User: The target is a bacterial secondary thiamine-phosphate synthase enzyme, and the binder is an antibody Fv.

Target: MAWHQHELPLPAMPRGFHLITDRVVRAIPELPSVKAGLLHVFILHTSASLSINENADPDVPVDLEASFNAIAPEQFPYQHTCEGPDDMPAHVKASLLGNSLTIPVRNGRLVLGTWQGIYLCEHRNRGGSRRLMLTLQGESA

Starting binder: VH: QVQLQESGPGLVKPSETLSLTCTVSGFIDEGFQWHWVRQAPGKGLEWLGVILWNGASEYNTPFTSRLTISVDTSKNQFSLKLSSVTAADTAVYYCARWGRGNQVHWGQGTLVTVSS VL: EIVLTQSPDFQSVTPKEKVTITCRASQSVGRKLHWYQQKPDQSPKLLIKHISTLVSGIPSRFSGSGSGTDFTLTINSLEAEDAATYYCQQNAGLPWTFGQGTKLEIK

Folding the sequences together gives this model.
């Protein structure tokens, strides 16, 4: 049983849902050598989140952003307001979507369905570079 | 802003394999779909198939036994191979990128004639 | 497979007249119905996306309407440069499908 851990700084991305599957895979050079295991992906922030969702229809991330803006609108009477109108809605969205993913690994590949991708969910207008912690655990091939 | 350019032989003999490459001026990234569409002379548009950056693909049903679409992200290219061609496969072949908000970019198209 | 049927197949039109082209889908496509213009020896050009949204740079004489399975492209006050073949297209599901086309000619 081997353990591999990497921090992954992401480039700054605009508010919205962004596919990052390729970036995650490329950040784990040990992945091809794992016969069976798990990848844990953790985001080190309170105003951005992670999700697995459809990677094929580019309208899906647009509809996700619009949907979460309806769920946690800026025009709600939040008590936390001193960091701008997008801040508390971002915390709500991050709590709803979550901050980690666990993805099976088999024969050196992430076990994702054909149409599944890993999203960075950036909830702030100027959130900047977000950091992920990647932890790979499994049996060697 | 992104540009797509089809390339390959303009003449293919019956029963052989038609092979085309689409070269992308930008990158073949996640979040886009990469399509092949054709148009026989004087006819309508016919969708052939799609590929994603990771190689995931889907083909129009009549072509599933003859069509292979592939991608090479290191060369910013995706390709089409259609085996066992006949005169019915004579067409202008287009590549296209489909993105968010239904942003679509088409190549210029390339005529492929199937003839002895 | 979602079949798109356009009407008419062909129309010869005098400049400045209103032109209406219809597209009927064999099942609902939601908002994923789009209209293309194609001139001879050119790639298809997207005119209208998502039923009614005019693409940047397309003249305002073009408009789209409809819902569900029945859709319409309208050219208000036709100009000579509008002579082309028009296609509806859906991407609500794979395969992409196109209507058979409507050819407009100028008298």
């Amino acid at each position: 049983m081997a353990w591999h851990q990497h921090e992954l700084p992401l480039p700054a991305m605009p508010r919205g849902f962004h596919l990052i599957t390729d970036r995650v895979v490329r950040a784990i050079p040990e992945l091809p050598s794992v016969k069976a295991g798990l990848l844990h992906v953790f985001i080190l922030h309170t105003s951005a989140s992670l999700s697995i969702n459809e990677n094929a229809d580019p309208d899906v991330p647009v509809d996700l952003e619009a949907s979460f803006n309806a769920i946690a609108p800026e025009q709600f009477p939040y008590q936390h307001t001193c960091e701008g109108p997008d801040d508390m809605p971002a915390h709500v969205k991050a709590s709803l979507l979550g901050n980690s993913l666990t993805i099976p690994v088999r024969n050196g590949r992430l076990v994702l369905g054909t149409w599944q991708g890993i999203y960075l969910c950036e909830h702030r207008n100027r959130g900047g570079s977000r950091r992920l912690m990647l932890t790979l655990q499994g049996e060697s091939a | 802003q992104v540009q797509l350019q089809e390339s390959g032989p303009g003449l293919v003999k019956p029963s052989e394999t038609l092979s085309l490459t689409c070269t992308v001026s930008g990158f073949i990234d996640e979040g886009f779909q990469w399509h092949w569409v054709r148009q026989a002379p004087g006819k309508g548009l016919e969708w052939l198939g799609v590929i994603l950056w990771n190689g995931a693909s889907e083909y129009n049903t009549p072509f599933t036994s003859r069509l292979t679409i592939s991608v090479d992200t290191s060369k910013n290219q995706f390709s089409l191979k259609l085996s066992s061609v006949t005169a019915a496969d004579t067409a202008v072949y287009y590549c296209a990128r489909w993105g968010r908000g239904n942003q679509v970019h088409w190549g210029q198209g390339t005529l492929v004639t199937v003839s002895s | 497979e979602i079949v798109l049927t356009q009407s008419p197949d062909f129309q010869s039109v005098t400049p400045k007249e209103k032109v209406t082209i219809t597209c009927r889908a064999s099942q609902s496509v939601g908002r994923k119905l789009h209209w293309y213009q194609q001139k001879p020896d050119q790639s298809p050009k997207l005119l209208i996306k998502h039923i009614s949204t005019l693409v940047s740079g397309i003249p305002s004489r073009f408009s789209g309407s409809g819902s569900g399975t029945d859709f319409t492209l309208t050219i208000n006050s036709l100009e000579a440069e509008d002579a082309a073949t028009y296609y509806c297209q859906q991407n609500a599901g794979l395969p992409w499908t196109f209507g058979q086309g409507t050819k407009l000619e100028i008298k």

Which site is involved?

Model: The modelled site includes target Leu19, Thr21 and Asp22, the stretch from Asn55 to Asp59, Val62, and Thr114 to Gly117. HC and LC mark the binder's heavy and light chains, each numbered sequentially. All structures and binding outcomes here are computed, not measured.

User: Is HC G31R, in CDR-H1, favourable or unfavourable for binding?

Model: Unfavourable, by prediction. Neither the start nor this variant docks convincingly, so contacts cannot explain why. The start remains the reference, meaning the best design so far, on which each round builds.

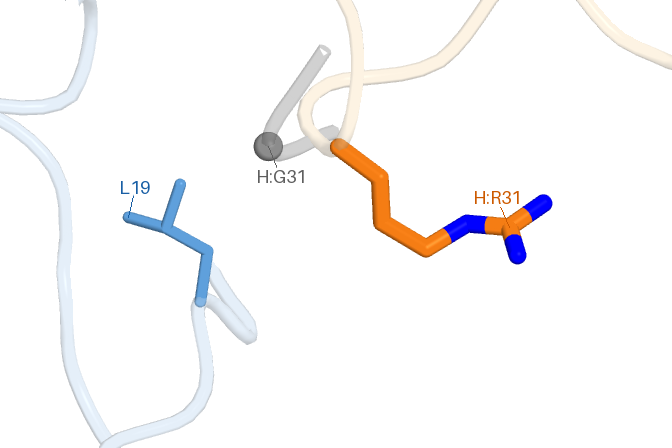
HC G31R near target Leu19, with the old side chain gray, the new one orange and the target blue. Dashes in these pictures mark polar contacts in a single prediction; the text follows the consensus of the predictions, so the two can differ.

User: What's the binding outcome of HC G31Y, E58R and R100M together?

Model: A predicted reduction. These mutations touch all three heavy-chain CDRs, but the binder's placement stays uncertain and none can be singled out.

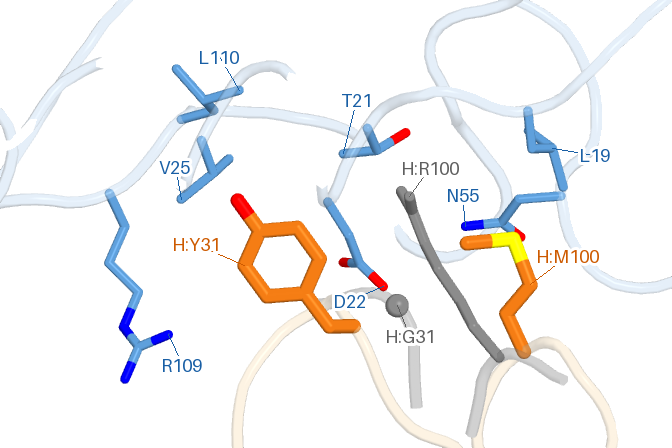
HC R100M and G31Y, with the old binder laid onto the new pose near target Leu19, Thr21, Asp22 and Asn55.

User: Consider HC Q33E. Does it raise, lower or preserve binding?

Model: It is predicted to lower it. A neutral CDR-H1 amide becomes an acid, again without a reliable pose to interpret.

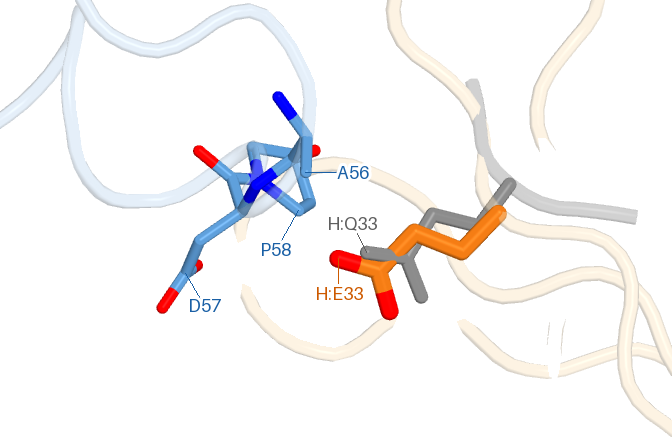
HC Q33E beside target Ala56, Asp57 and Pro58.

User: Does HC D29E help or hurt?

Model: It helps in the prediction and becomes the reference. The binder now settles into a pose, yet the longer CDR-H1 acid makes no consistent target contact, so its effect may be indirect.

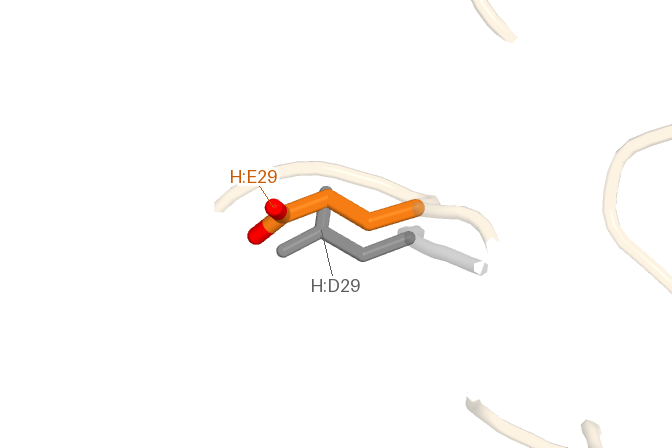
HC D29E, with no target residue close enough to draw.

User: Imagine the reference with HC E30D, G31D and R100H. How would its affinity compare?

Model: Lower predicted affinity. In the reference, HC Glu30 rests against target Leu19 and Thr21, hydrogen-bonding to Thr21 and the backbone of Thr21 and Asp22. HC Gly31 grazes target Leu19 and Pro58, while HC Arg100 bonds to target Phe17's backbone and lies against Pro61. The variant has no dependable pose. A shorter acid may fail to reach its partners, but that mutation is not isolated.

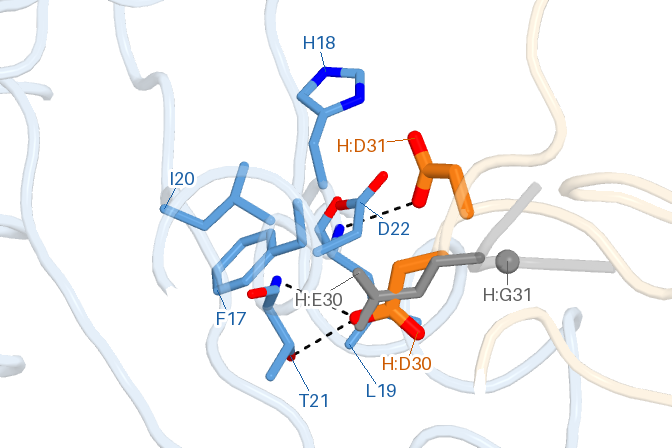
HC E30D and G31D beside target Phe17 through Asp22.

User: Are HC F32L, HC A56V and LC K32R together favourable or unfavourable?

Model: Favourable, as modelled, and all three carry forward. In CDR-H2, HC Val56 packs against target Thr114 and Trp115, which alanine only brushed, plausibly adding nonpolar contact. In CDR-L1, LC Arg32 keeps lysine's salt bridges to target Asp57 and Asp59. HC position 32 has no persistent contact either way.

Elsewhere, HC Arg100 gains packing with target Pro58, and the HC Gly101 backbone bonds to target Asp59. HC Gln33 loses its packing with target Ala56, and LC His50 its bond to Asp59.

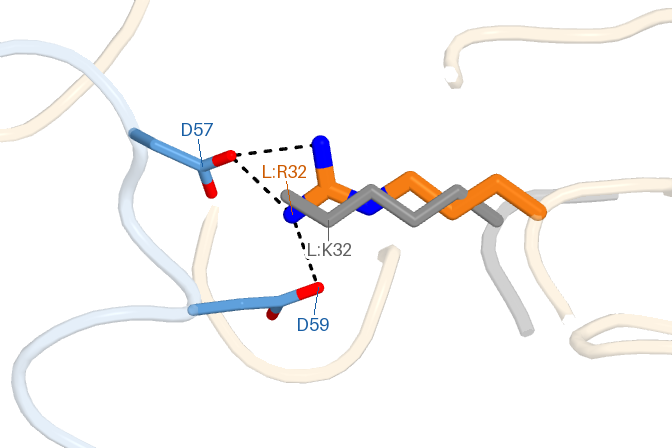
LC K32R with target Asp57 and Asp59.

User: What's the outcome of HC G31T, Q33M and W98F?

Model: A large predicted reduction. In the reference, HC Gly31 skims target Leu19, Asn55, Ala56 and Pro58, HC Gln33 hydrogen-bonds to Ala56's backbone, and HC Trp98 lies against Pro58. The variant cannot be placed reliably. Crowding, a lost polar group and a smaller ring are all possible causes.

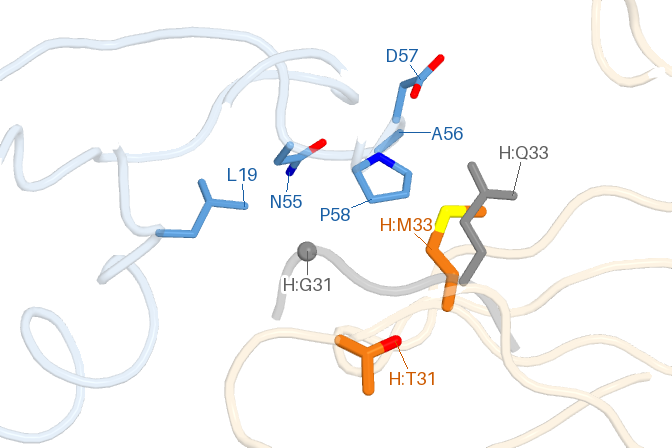
HC Q33M and G31T laid onto the earlier pose, near target Leu19 and Asn55 through Pro58.

User: Consider HC R100T, in CDR-H3. Does it raise, lower or preserve binding?

Model: Lowers it, by prediction. Arginine bonds to target Phe17's backbone and packs along Pro58, Pro61 and Val62. Threonine only grazes target Pro58, Asp59 and Val62, and is probably too short to do either job.

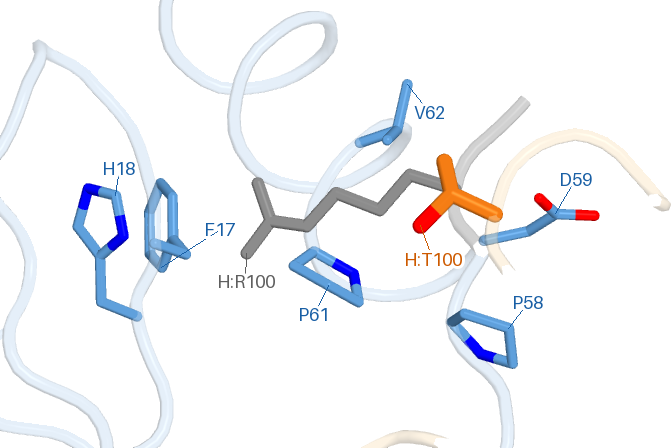
HC R100T near target Phe17, Pro58, Pro61 and Val62.

User: Do HC G31D, V56Q and G101M help or hurt?

Model: They hurt predicted binding badly. HC Gln56 trades valine's packing against target Thr114 and Trp115 for a hydrogen bond to Asn55. HC Asp31 now leans on target Leu19, and HC Met101 keeps the backbone bond to target Asp59 while reaching Val62. Losing the valine packing or putting charge beside a leucine may outweigh these new contacts.

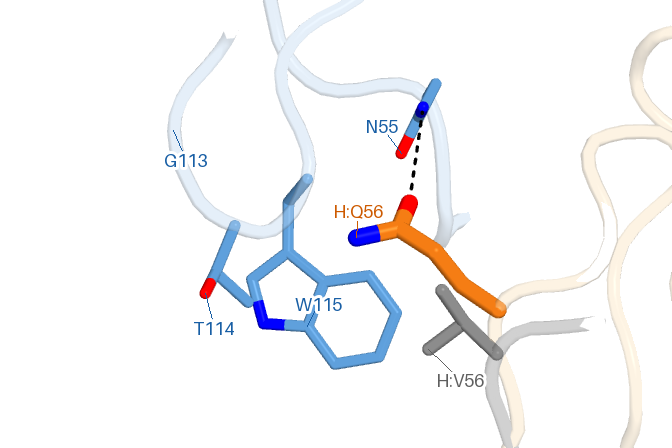
HC V56Q near target Asn55, Thr114 and Trp115.

User: Imagine only LC R32K, restoring the lysine. How would affinity compare?

Model: Lower than the reference, as computed. Both residues form salt bridges with target Asp57 and Asp59, but the neighbours shift. HC Asn102 and LC His50 gain bonds to Asp59, HC Gly101 loses its own, and HC Arg100 stops packing against target Pro58 and Val62. Arginine's broad guanidinium group may organize this region better than lysine's amine.

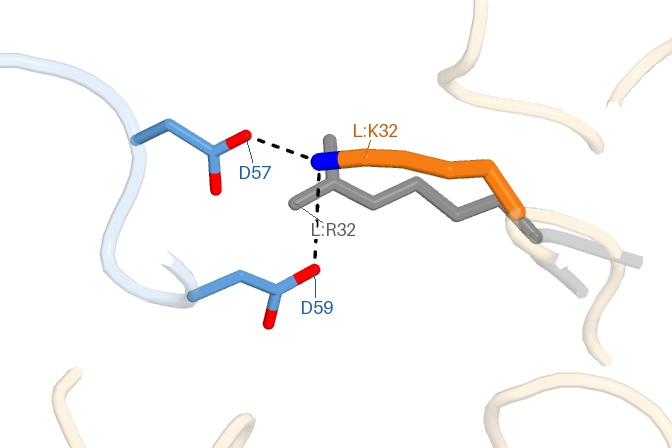
LC R32K with target Asp57 and Asp59.

User: Is HC N102L favourable or unfavourable?

Model: Unfavourable in the model. Either CDR-H3 residue only brushes target Asp59. With leucine, HC Trp98 loses packing with target Pro58, and HC Arg100 with Pro58 and Pro61. That apparently outweighs new contacts from HC Gln33, HC Glu58 and LC His50 to target Ala56, Trp115 and Asp59, respectively.

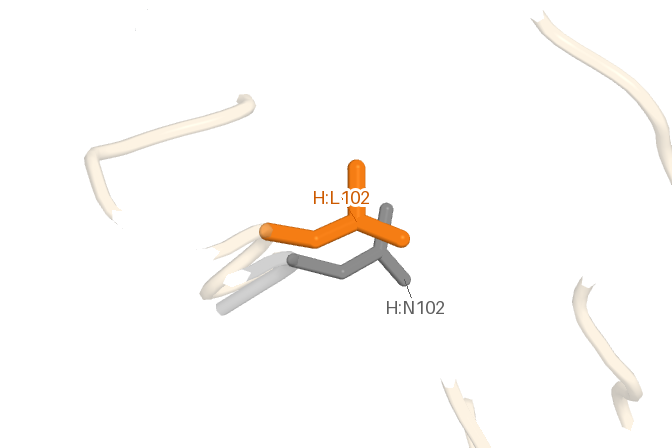
HC N102L, with no target residue near enough to show.

User: What's the outcome of LC R32T?

Model: A large reduction in predicted binding. Arginine's salt bridges to target Asp57 and Asp59 are impossible for a short, neutral threonine, and no credible pose remains. This suggests that the acidic pair needs a positive partner.

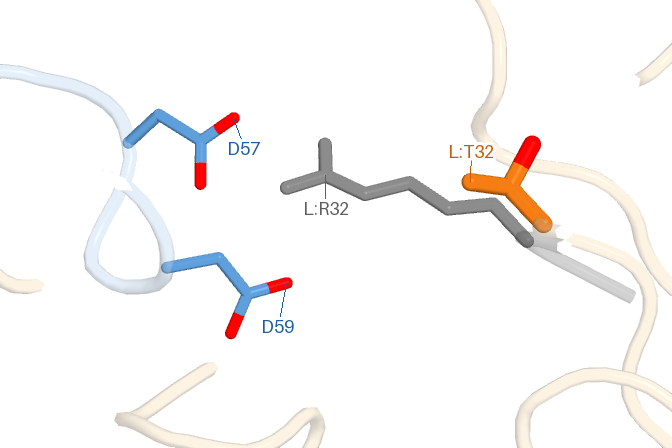
LC R32T with target Asp57 and Asp59.

User: Consider HC E30F. Does it raise, lower or preserve binding?

Model: It sharply lowers predicted binding. A phenyl ring cannot replace glutamate's hydrogen bonds around target Thr21 and Asp22, which may be why the docking becomes uncertain despite nonpolar Leu19 nearby.

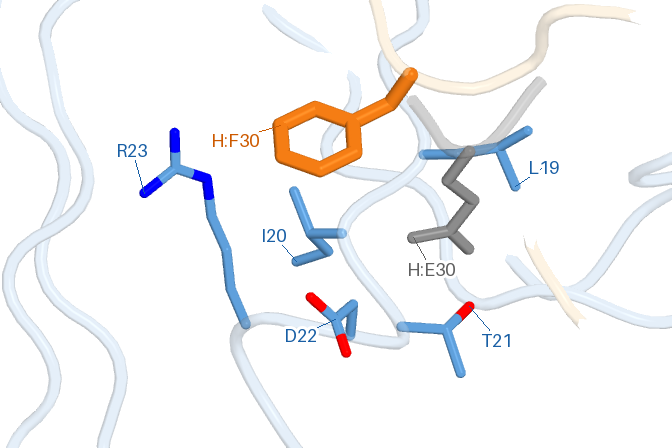
HC E30F laid onto the earlier pose, beside target Leu19 through Arg23.

User: Do HC G31V, G99L and R100L help or hurt?

Model: They hurt greatly, by prediction. Both glycines lightly touch the target around Pro58, and HC Arg100 supplies packing and the bond to target Phe17. The variant has no settled pose, perhaps through added bulk, altered loop shape or loss of that bond.

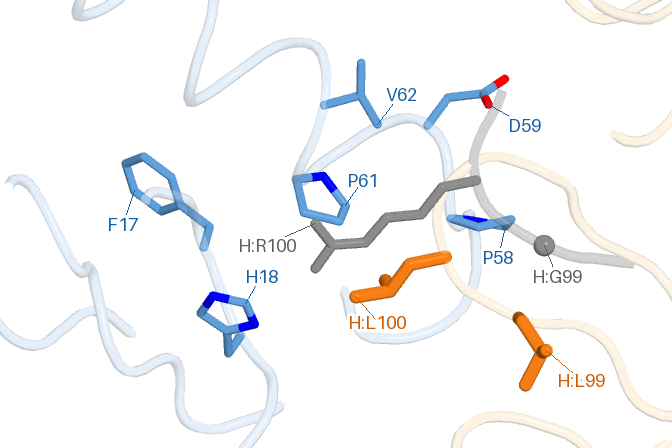
HC R100L and G99L near target Phe17, Pro58, Asp59 and Pro61.

User: Imagine only LC H50Y, in CDR-L2. How would affinity compare?

Model: Higher predicted affinity, making this the reference. Histidine scarcely reaches target Asp59, whereas tyrosine packs against it and forms a hydrogen bond. Its longer reach and hydroxyl donor probably suit the carboxylate.

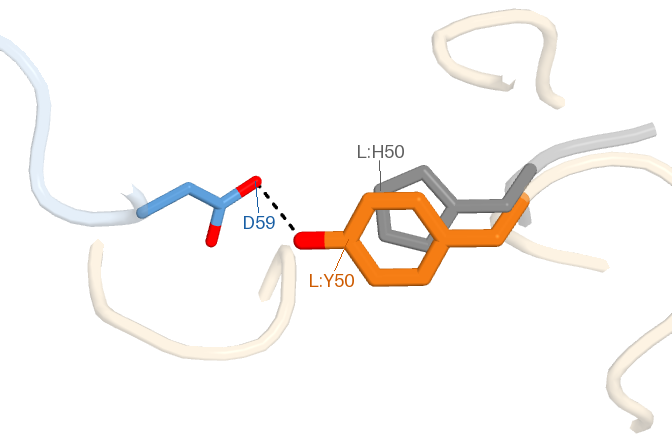
LC H50Y beside target Asp59.

User: Are HC G101P, LC A92D and LC G93F together favourable or unfavourable?

Model: Favourable, as predicted, and they are kept. Proline, lacking a backbone NH, gives up HC Gly101's bond to target Asp59, and neither CDR-L3 position holds a target contact before or after. Meanwhile HC Glu30 exchanges its packing with target Thr21 and its bonds to the Thr21 and Asp22 backbone for packing and a hydrogen bond with Asn55. HC Gly31 also bonds to Asn55, backbone to backbone. The gain looks indirect and cannot be assigned to one mutation.

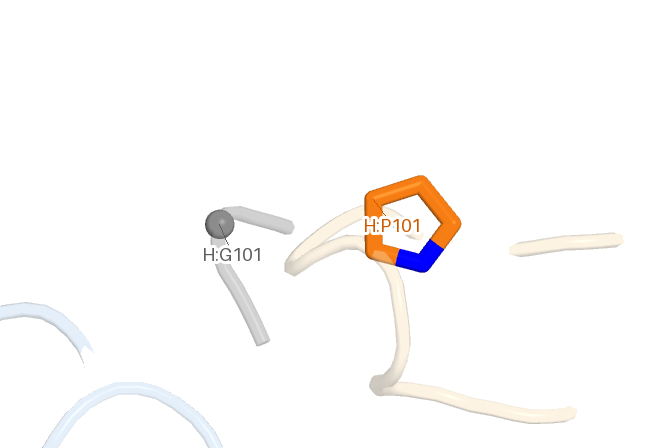
HC G101P, with the old binder laid onto the new pose and no target residue close enough to draw.

User: Which design is best overall?

Model: This latest reference: VH: QVQLQESGPGLVKPSETLSLTCTVSGFIEEGLQWHWVRQAPGKGLEWLGVILWNGVSEYNTPFTSRLTISVDTSKNQFSLKLSSVTAADTAVYYCARWGRPNQVHWGQGTLVTVSS VL: EIVLTQSPDFQSVTPKEKVTITCRASQSVGRRLHWYQQKPDQSPKLLIKYISTLVSGIPSRFSGSGSGTDFTLTINSLEAEDAATYYCQQNDFLPWTFGQGTKLEIK

It carries HC D29E, F32L, A56V and G101P, plus LC K32R, H50Y, A92D and G93F. Its predicted binding is far better than the start's, with moderate confidence in the interface.

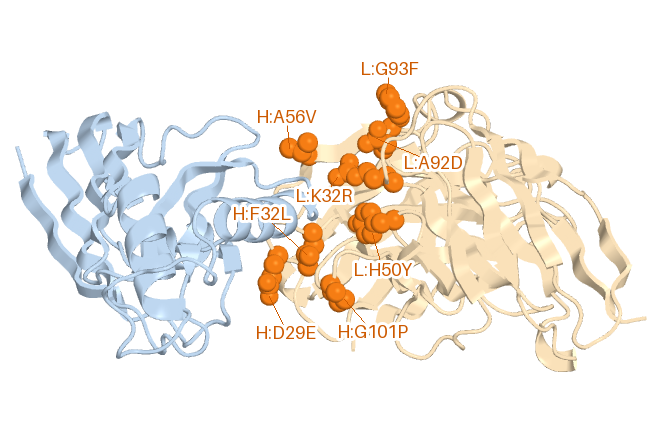
The final complex, with the target pale blue, the binder pale orange and side chains differing from the start as orange spheres.

User: What does this target want from a binder?

Model: The predictions favor positive charge and hydrogen-bond donors around target Asp57 and Asp59: LC Arg32 in preference to lysine, supported by LC Tyr50 and HC Asn102. They favor nonpolar packing from HC Leu52 and Val56 on target Trp115, HC Trp53 on target Asn55, and HC Trp98 on target Pro58. CDR-H1 supplies hydrogen bonds, from HC Glu30 to target Thr21 and Asn55, HC Gly31 to Asn55, and HC Gln33 to target Ala56's backbone.

They disfavor threonine at LC 32, phenylalanine at HC 30, glutamate at HC 33 and leucine at HC 102. Every variant replacing HC Gly31 or Arg100 also fares worse, though most carry other mutations and Arg100 is not among the final design's main contacts.